# Fitting a minibinder to a transposase helix

The surface we want to cover runs along one helix of a transposase and into the loop beyond it. It begins with charged side chains, passes through small alanines bordered by larger hydrophobic residues and arginines, and ends with a pair of phenylalanines and a nearby glutamate.

Here is the target: MKYTDELKARAVELVIHAQADPETANGAITRVAKELGLSKVTLRVWVRKHKESGKSTPTESVDLEAENRRLRAELAEAKRANEILKRASAFFAAEPGRPSK

And here is our starting minibinder, which lays two helices against that surface: GPKSPYQLRRIAIIQSILSDADDALATLRRKYREMGGKSRVLKAVIEALERLIARLKRYLAAQ

A model of the two together, with the target as the first chain:
């Protein structure tokens, strides 16, 4: 039986998140496996492979406020650049002798 | 020949846009480096501004 990459990634993320909180760490694999209809053995293997792969997202997922600030700063800079591009477009559209008819 | 008041005003508008674009580019490059050079959004915006600045400079040089 094959599982989708999306289901595997979601299941691993839920376990990692639960294990990072002492209030939810106990029994995390069992609980997530039950919620998603997976065997504990399958989920335990996936979590172990993720941890051994050296891929780490817990730091960024744990500090959601910092990630939110980062995304907002990126958006602000993109908006500022878009306004500059709009002004330049309006200028060139108004250029005398522009072939528009 | 001397430039008309209309042409001088259009040159001033382009110079204002260039000044704003240079300032925005400096800020974007700093933030891009602070993020370890990994933001594809900031990289795309930087490249778009670089192209705009080059175009505006060519336009101004032809005046």
């Amino acid at each position: 039986m094959k599982y989708t990459d999306e289901l595997k990634a979601r299941a691993v993320e839920l376990v990692i998140h639960a294990q990072a909180d002492p209030e939810t760490a106990n029994g995390a694999i069992t609980r997530v496996a039950k919620e998603l209809g997976l065997s504990k053995v399958t989920l335990r293997v996936w979590v172990r492979k993720h941890k051994e792969s050296g891929k780490s997202t817990p730091t960024e997922s744990v500090d959601l406020e910092a990630e939110n600030r980062r995304l907002r700063a990126e958006l602000a800079e993109a908006k500022r650049a878009n306004e500059i591009l709009k002004r330049a477009s309006a200028f060139f559209a108004a250029e005398p002798g522009r072939p528009s008819k | 020949g001397p430039k008309s008041p209309y042409q001088l005003r259009r040159i001033a508008i382009i110079q204002s846009i260039l000044s704003d674009a240079d300032d925005a580019l400096a800020t974007l490059r700093r933030k891009y480096r602070e993020m370890g050079g990994k933001s594809r959004v900031l990289k795309a915006v930087i490249e778009a501004l670089e192209r705009l600045i080059a175009r505006l400079k060519r336009y101004l040089a032809a005046q």

Every structure and outcome here is computed, so treat each as a plausible prediction that no experiment has checked. All substitutions are in the binder, and we compare each variant with the best design so far, which we call the parent.

## 1. Ile17 to Gln

We begin in the binder's first helix, where Ile17 rests against the target's Arg87 and Ala88. Changing it to Gln is expected to hurt badly. No reliable binding arrangement emerges, perhaps because a flexible, polar amide is a poor replacement for compact hydrophobic packing.

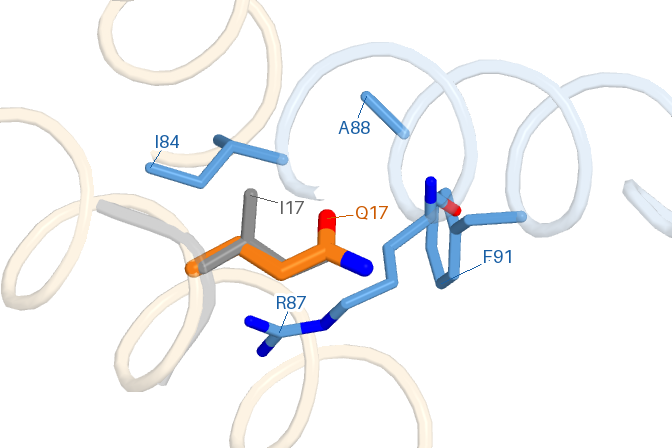
Ile17 to Gln is overlaid on the parent's pose, with the old side chain gray, the new one orange, and target residues Ile84, Arg87, Ala88 and Phe91 blue. Only one of the repeated predictions is pictured each time, with dashes for its possible hydrogen bonds; the text counts only contacts that most of the models share.

## 2. Asp20 to Ile

One turn along, Asp20 touches the target's Ile84 and forms a salt bridge with its Arg87. With Ile here, we expect serious harm. The binder can no longer be placed with confidence, which suggests that extra hydrophobic surface cannot replace the charge pair.

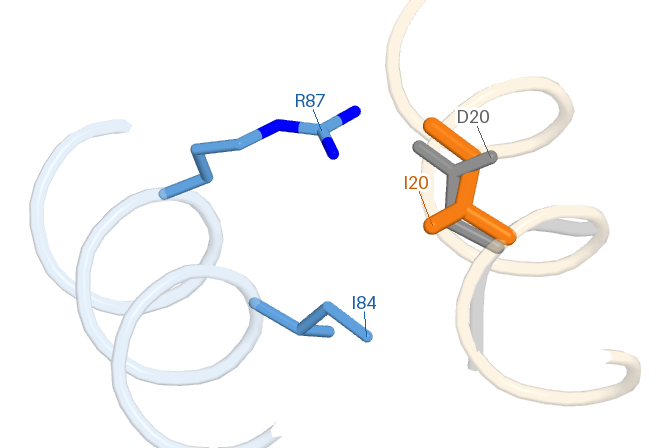
Asp20 to Ile is laid onto the parent's pose beside target Ile84 and Arg87.

## 3. Tyr59 to Trp

On the second helix, Tyr59 lies against the target's Phe91, Phe92 and Glu95, hydrogen bonding to the glutamate. Trp is expected to help, and this variant becomes the parent. The indole keeps the hydrogen bond, and its broader face probably covers the phenylalanines better.

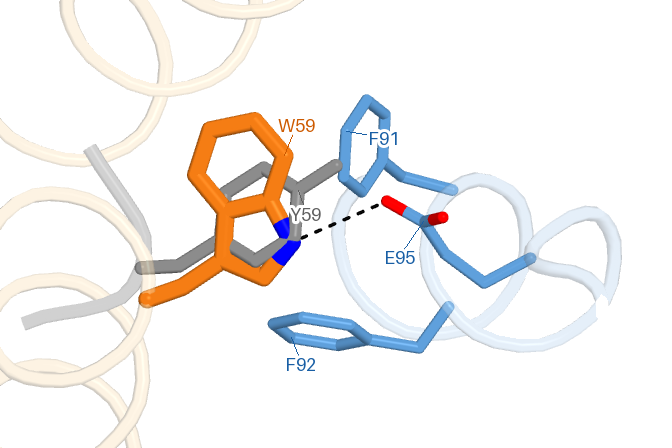
Tyr59 to Trp is shown with target Phe91, Phe92 and Glu95.

## 4. Asp20 to Tyr

Now we put Tyr in place of Asp20, the partner of target Ile84 and Arg87. This is expected to hurt severely, and it yields no convincing complex. Tyr can hydrogen bond, but like Ile it is bulkier than Asp and uncharged, likely a poor match for the arginine.

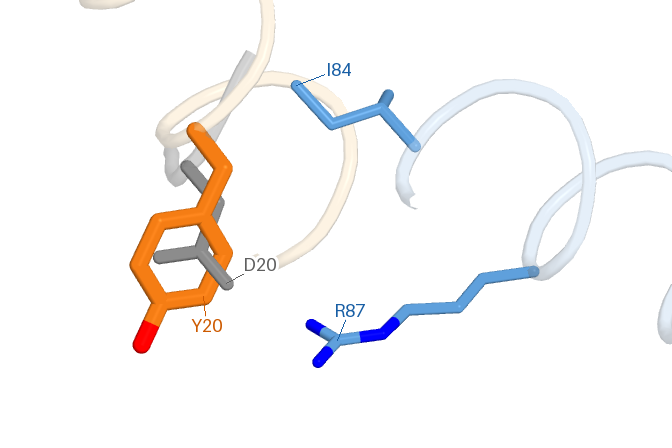
Asp20 to Tyr appears next to target Ile84 and Arg87.

## 5. Arg10 to Gln

The binder's Arg10 leans on target Phe91 and pairs its charge with Glu95. Substituting Gln is expected to hurt. It still reaches Phe91, but the salt bridge goes, as does the hydrogen bond from binder Trp59 to Glu95. Arg10 may therefore hold that glutamate in position for the tryptophan.

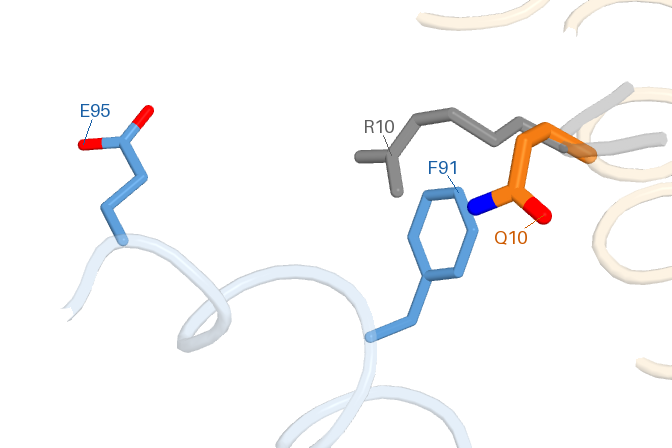
Arg10 to Gln is drawn with target Phe91 and Glu95.

## 6. Asp23 to Ala

Asp23, on the first helix, only grazes the target's Arg80. Trimming it to Ala should make little difference, so we keep the parent. Ala is just as marginal a contact, and the charge here apparently contributes little.

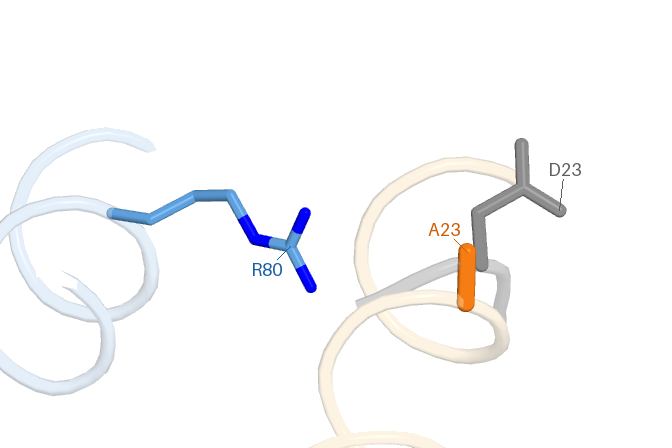
Asp23 to Ala is seen near target Arg80.

## 7. Arg55 to Ala

In the second helix, Arg55 lies against target Phe92. What happens with Ala? We expect it to hurt a great deal, and the binder's placement becomes uncertain. A lone methyl group probably cannot cover the ring as the long arginine does.

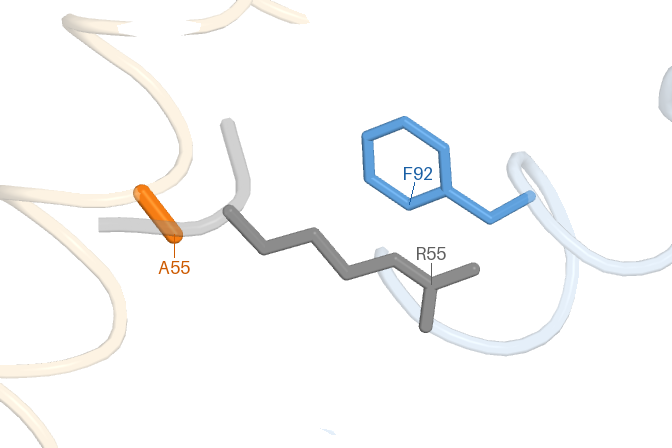
Arg55 to Ala is shown beside target Phe92.

## 8. Trp59 to Phe

Next, Phe replaces Trp59, which covers target Phe91 and Phe92 and donates a hydrogen bond to Glu95. The substitution is expected to hurt sharply, leaving no dependable bound structure. Tyr and Trp both offer a donor that Phe lacks, so an aromatic ring alone seems insufficient.

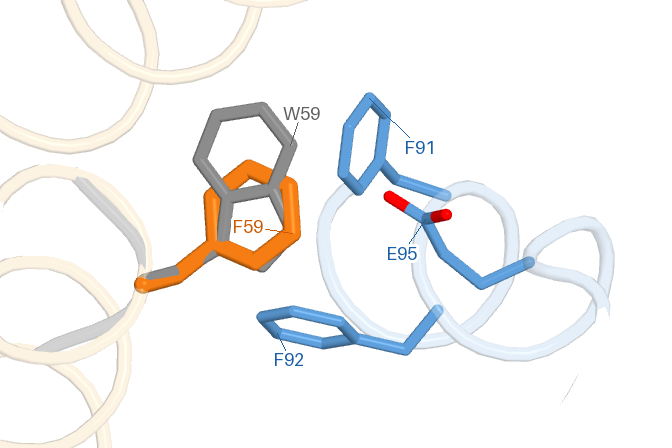
Trp59 to Phe is superimposed on the parent's pose with target Phe91, Phe92 and Glu95.

## 9. Ile17 to Val

We return to Ile17, over target Arg87 and Ala88, and shorten it to Val. Removing that single carbon is expected to hurt greatly. We have no trustworthy complex to inspect, but Val may lose reach while offering no new interaction in exchange.

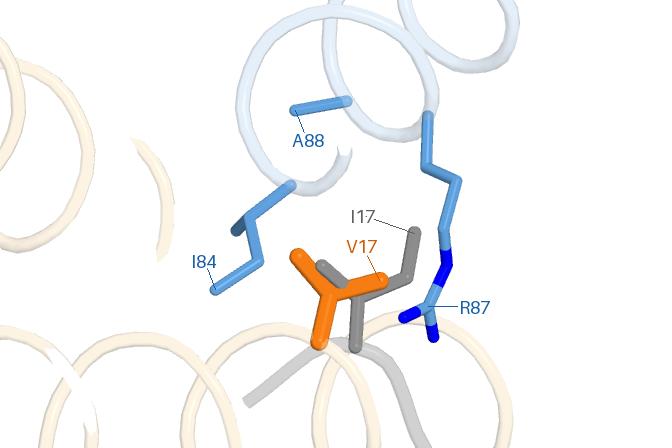
Ile17 to Val appears with target Ile84, Arg87 and Ala88.

## 10. Arg55 to Trp

Suppose Arg55, the neighbor of target Phe92, becomes Trp. This is expected to hurt, though less than Ala. Trp still touches Phe92, so the contacts do not explain the setback; its large, rigid rings may simply fit less comfortably.

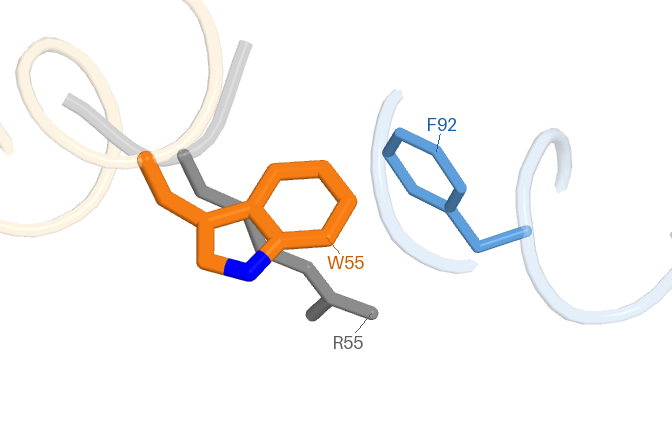
Arg55 to Trp is drawn against target Phe92.

## 11. Ile17 to Leu

Changing Ile17 to Leu keeps the volume facing target Arg87 and Ala88 but moves the branch point. We expect this to hurt. The local contacts survive, while binder Ala24 loses touch with target Arg80, hinting that the new shape shifts how the helix sits.

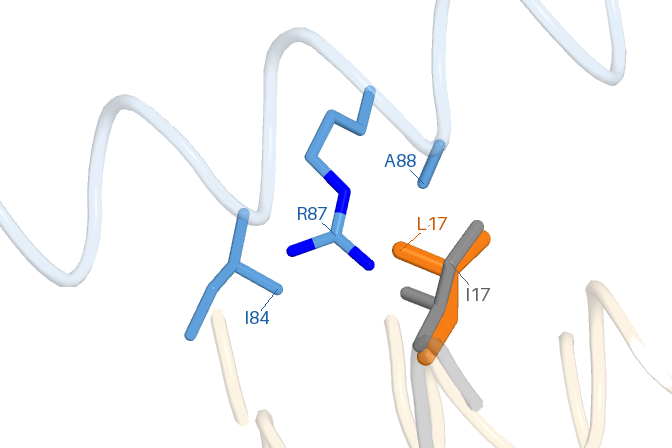
Ile17 to Leu is seen among target Ile84, Arg87 and Ala88.

## 12. Ile14 to Ala

Ile14, in the first helix, presses against target Phe91. Cutting it back to Ala is expected to help, and we carry the substitution forward.

Ala still touches Phe91. Binder Ile17 now reaches that ring too, and Arg10 hydrogen bonds to the backbone of Phe91. Elsewhere, binder Ala48 meets target Leu85, while Ala24 parts from target Arg80. The smaller side chain plausibly lets its neighbors settle around the phenylalanine.

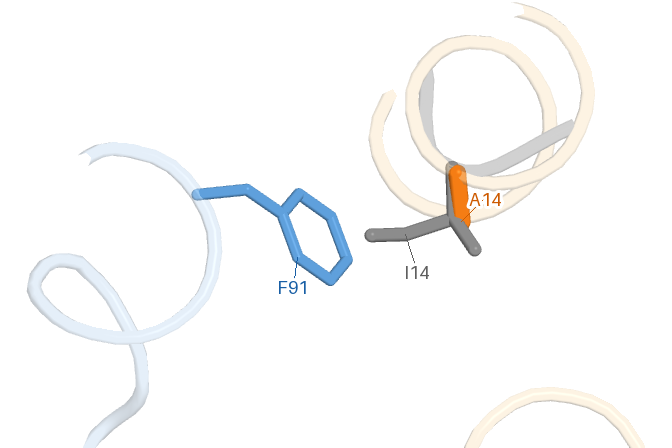
Ile14 to Ala is shown at target Phe91, with the previous binder laid onto the new pose.

## 13. Leu28 to Ala

Farther along that helix, Leu28 sits against target Glu77. Ala in its place is expected to help, giving us a new parent.

Ala scarcely reaches the glutamate, but binder Lys31 now forms a salt bridge with it. Binder Ala24 and Val41 pick up target Arg80 and Glu74, respectively, while some second-helix packing on target Leu85 and Phe91 is lost. Removing hydrophobic bulk beside a charge may make room for a better partner.

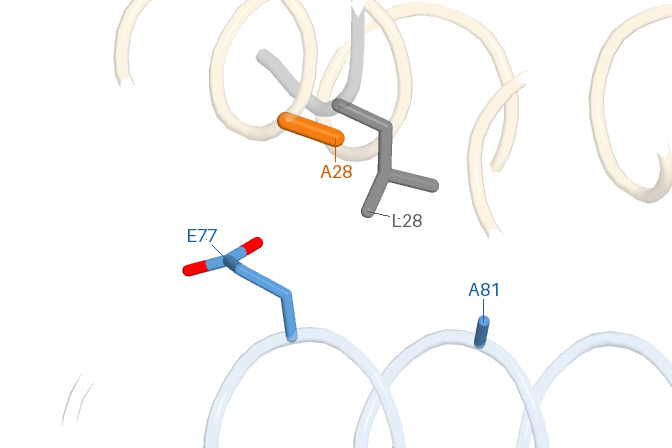
Leu28 to Ala appears beside target Glu77 and Ala81.

## 14. Leu49 to Trp

In the middle of the second helix, Leu49 covers target Ala81. Enlarging it to Trp is expected to hurt. Trp spreads across target Arg80, Ala81, Ile84 and Leu85, and binder Leu56 regains target Phe91, but binder Val45 loses target Ala78. The ring may act as a wedge, so touching more residues need not mean fitting better.

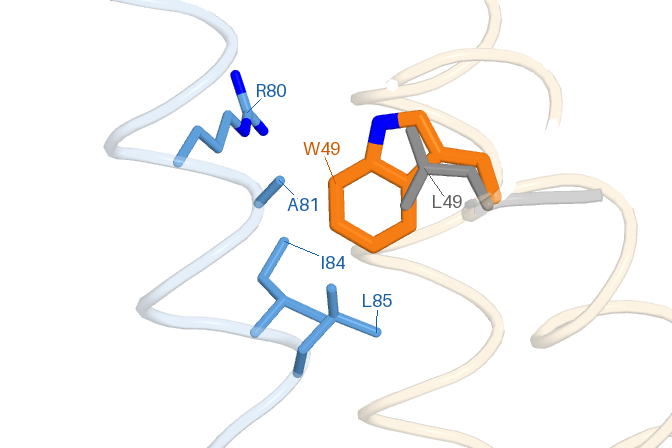
Leu49 to Trp is drawn with target Arg80, Ala81, Ile84 and Leu85.

## 15. Ile17 to Thr

In the current parent, Ile17 contacts target Arg87, Ala88 and Phe91. Thr is expected to leave things about the same, and Ile stays. Thr trades that packing for a hydrogen bond to Arg87, a possible compensation unavailable to Val. The parent has changed since we tried Val, however, so the comparison is imperfect.

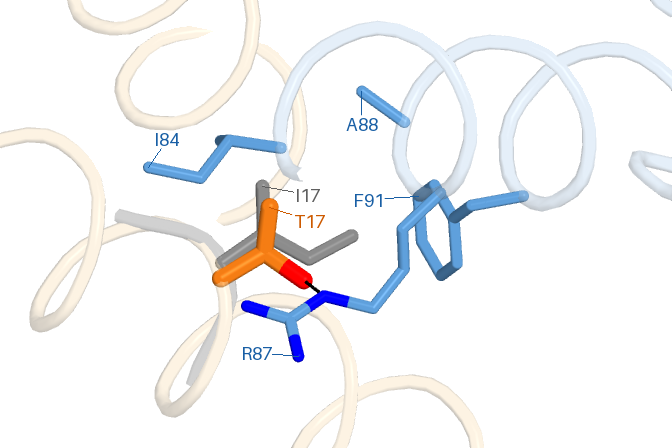
Ile17 to Thr is shown among target Ile84, Arg87, Ala88 and Phe91.

## 16. Tyr6 to Asn

Near the start of the binder, Tyr6 brushes target Ala94 and Pro96. We expect Asn to neither help nor hurt, so the parent stands. Asn makes no consistent contact with the target, suggesting that the ring adds little at this edge.

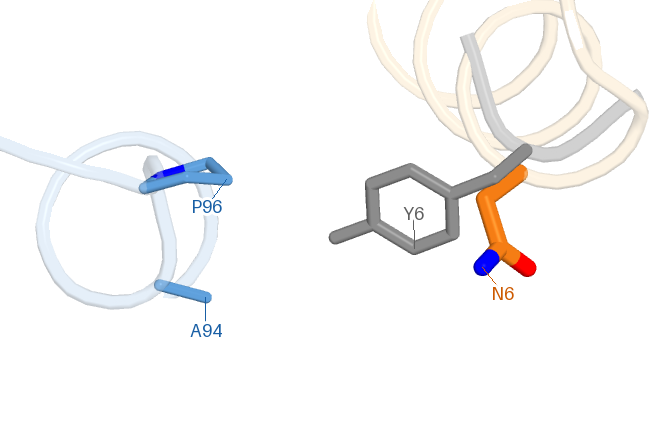
Tyr6 to Asn is seen near target Ala94 and Pro96.

## 17. Arg55 to His

Now His takes the place of Arg55 against target Phe92. The expected effect is roughly neutral, and we retain Arg. His keeps the contact, and binder Ser16 gains a hydrogen bond to target Arg87. A modest ring can apparently supply enough cover here.

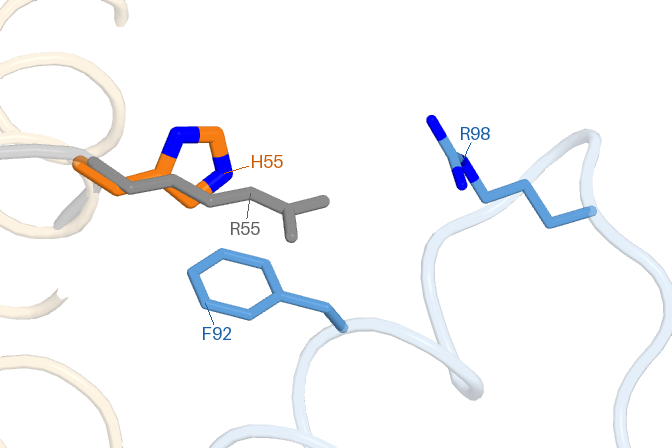
Arg55 to His appears with target Phe92 and Arg98.

## 18. Ser39 to Tyr

In the loop between the binder's helices, Ser39 hydrogen bonds to target Glu74. Swapping it for Tyr is expected to hurt.

Tyr lies against target Arg70 and Glu74 and hydrogen bonds to the arginine. Glu74 now bonds to the backbone of binder Val41 and Leu42, and binder Ser16 bonds to target Arg87. Losing Glu74's contacts with the serine and with binder Met35 may outweigh these gains, though the contacts alone do not settle it.

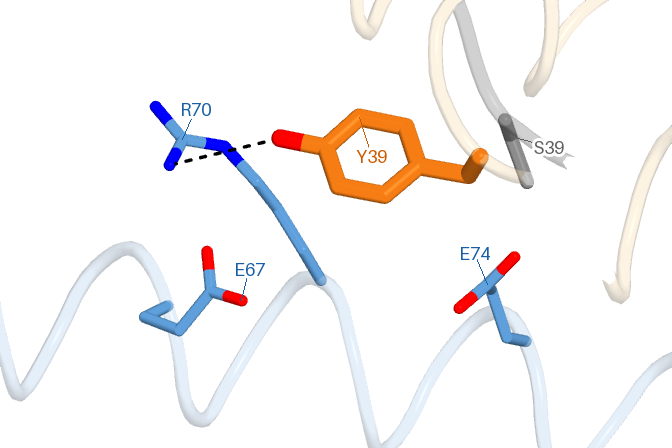
Ser39 to Tyr is drawn beside target Glu67, Arg70 and Glu74.

## What this surface asks of a binder

The best design is variant 13, which combines Tyr59 to Trp, Ile14 to Ala and Leu28 to Ala. It is predicted to be a large improvement on the start.

Its sequence is: GPKSPYQLRRIAIAQSILSDADDALATARRKYREMGGKSRVLKAVIEALERLIARLKRWLAAQ

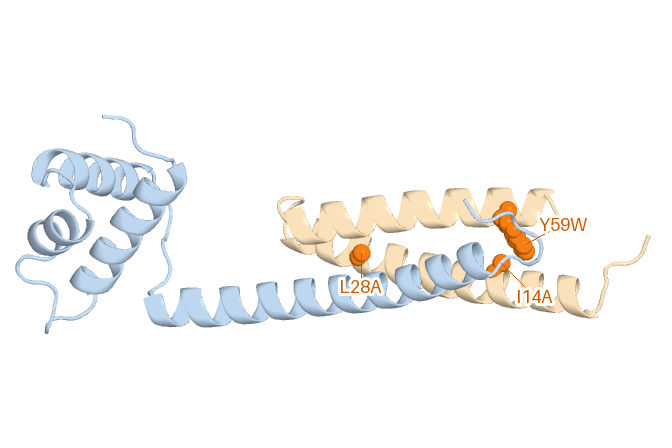
The final complex shows the target in pale blue and the binder in pale orange, with orange spheres marking the side chains that differ from the start.

Around the target's Phe91, Phe92 and Glu95, the predictions favor Arg at binder position 10 and an aromatic hydrogen bond donor at 59, preferably Trp. Position 55 covers Phe92 well as Arg or His, while Ala and Trp fare worse.

In the middle, they favor Asp20 opposite the target's Arg87, with Ile17 packed alongside. Thr is tolerated at 17 in the best design, whereas Gln, Val and Leu all set back earlier parents. Binder positions 6 and 23 appear to matter little.

Toward the charged end, the favored design pairs its Lys31 with target Glu77 and its Ser39 with target Glu74. The predictions also favor leaving room, with Ala at binder positions 14 and 28. They argue against adding large rings at 39 or 49, and against giving up the polar partners of the target's Arg87 and Glu95.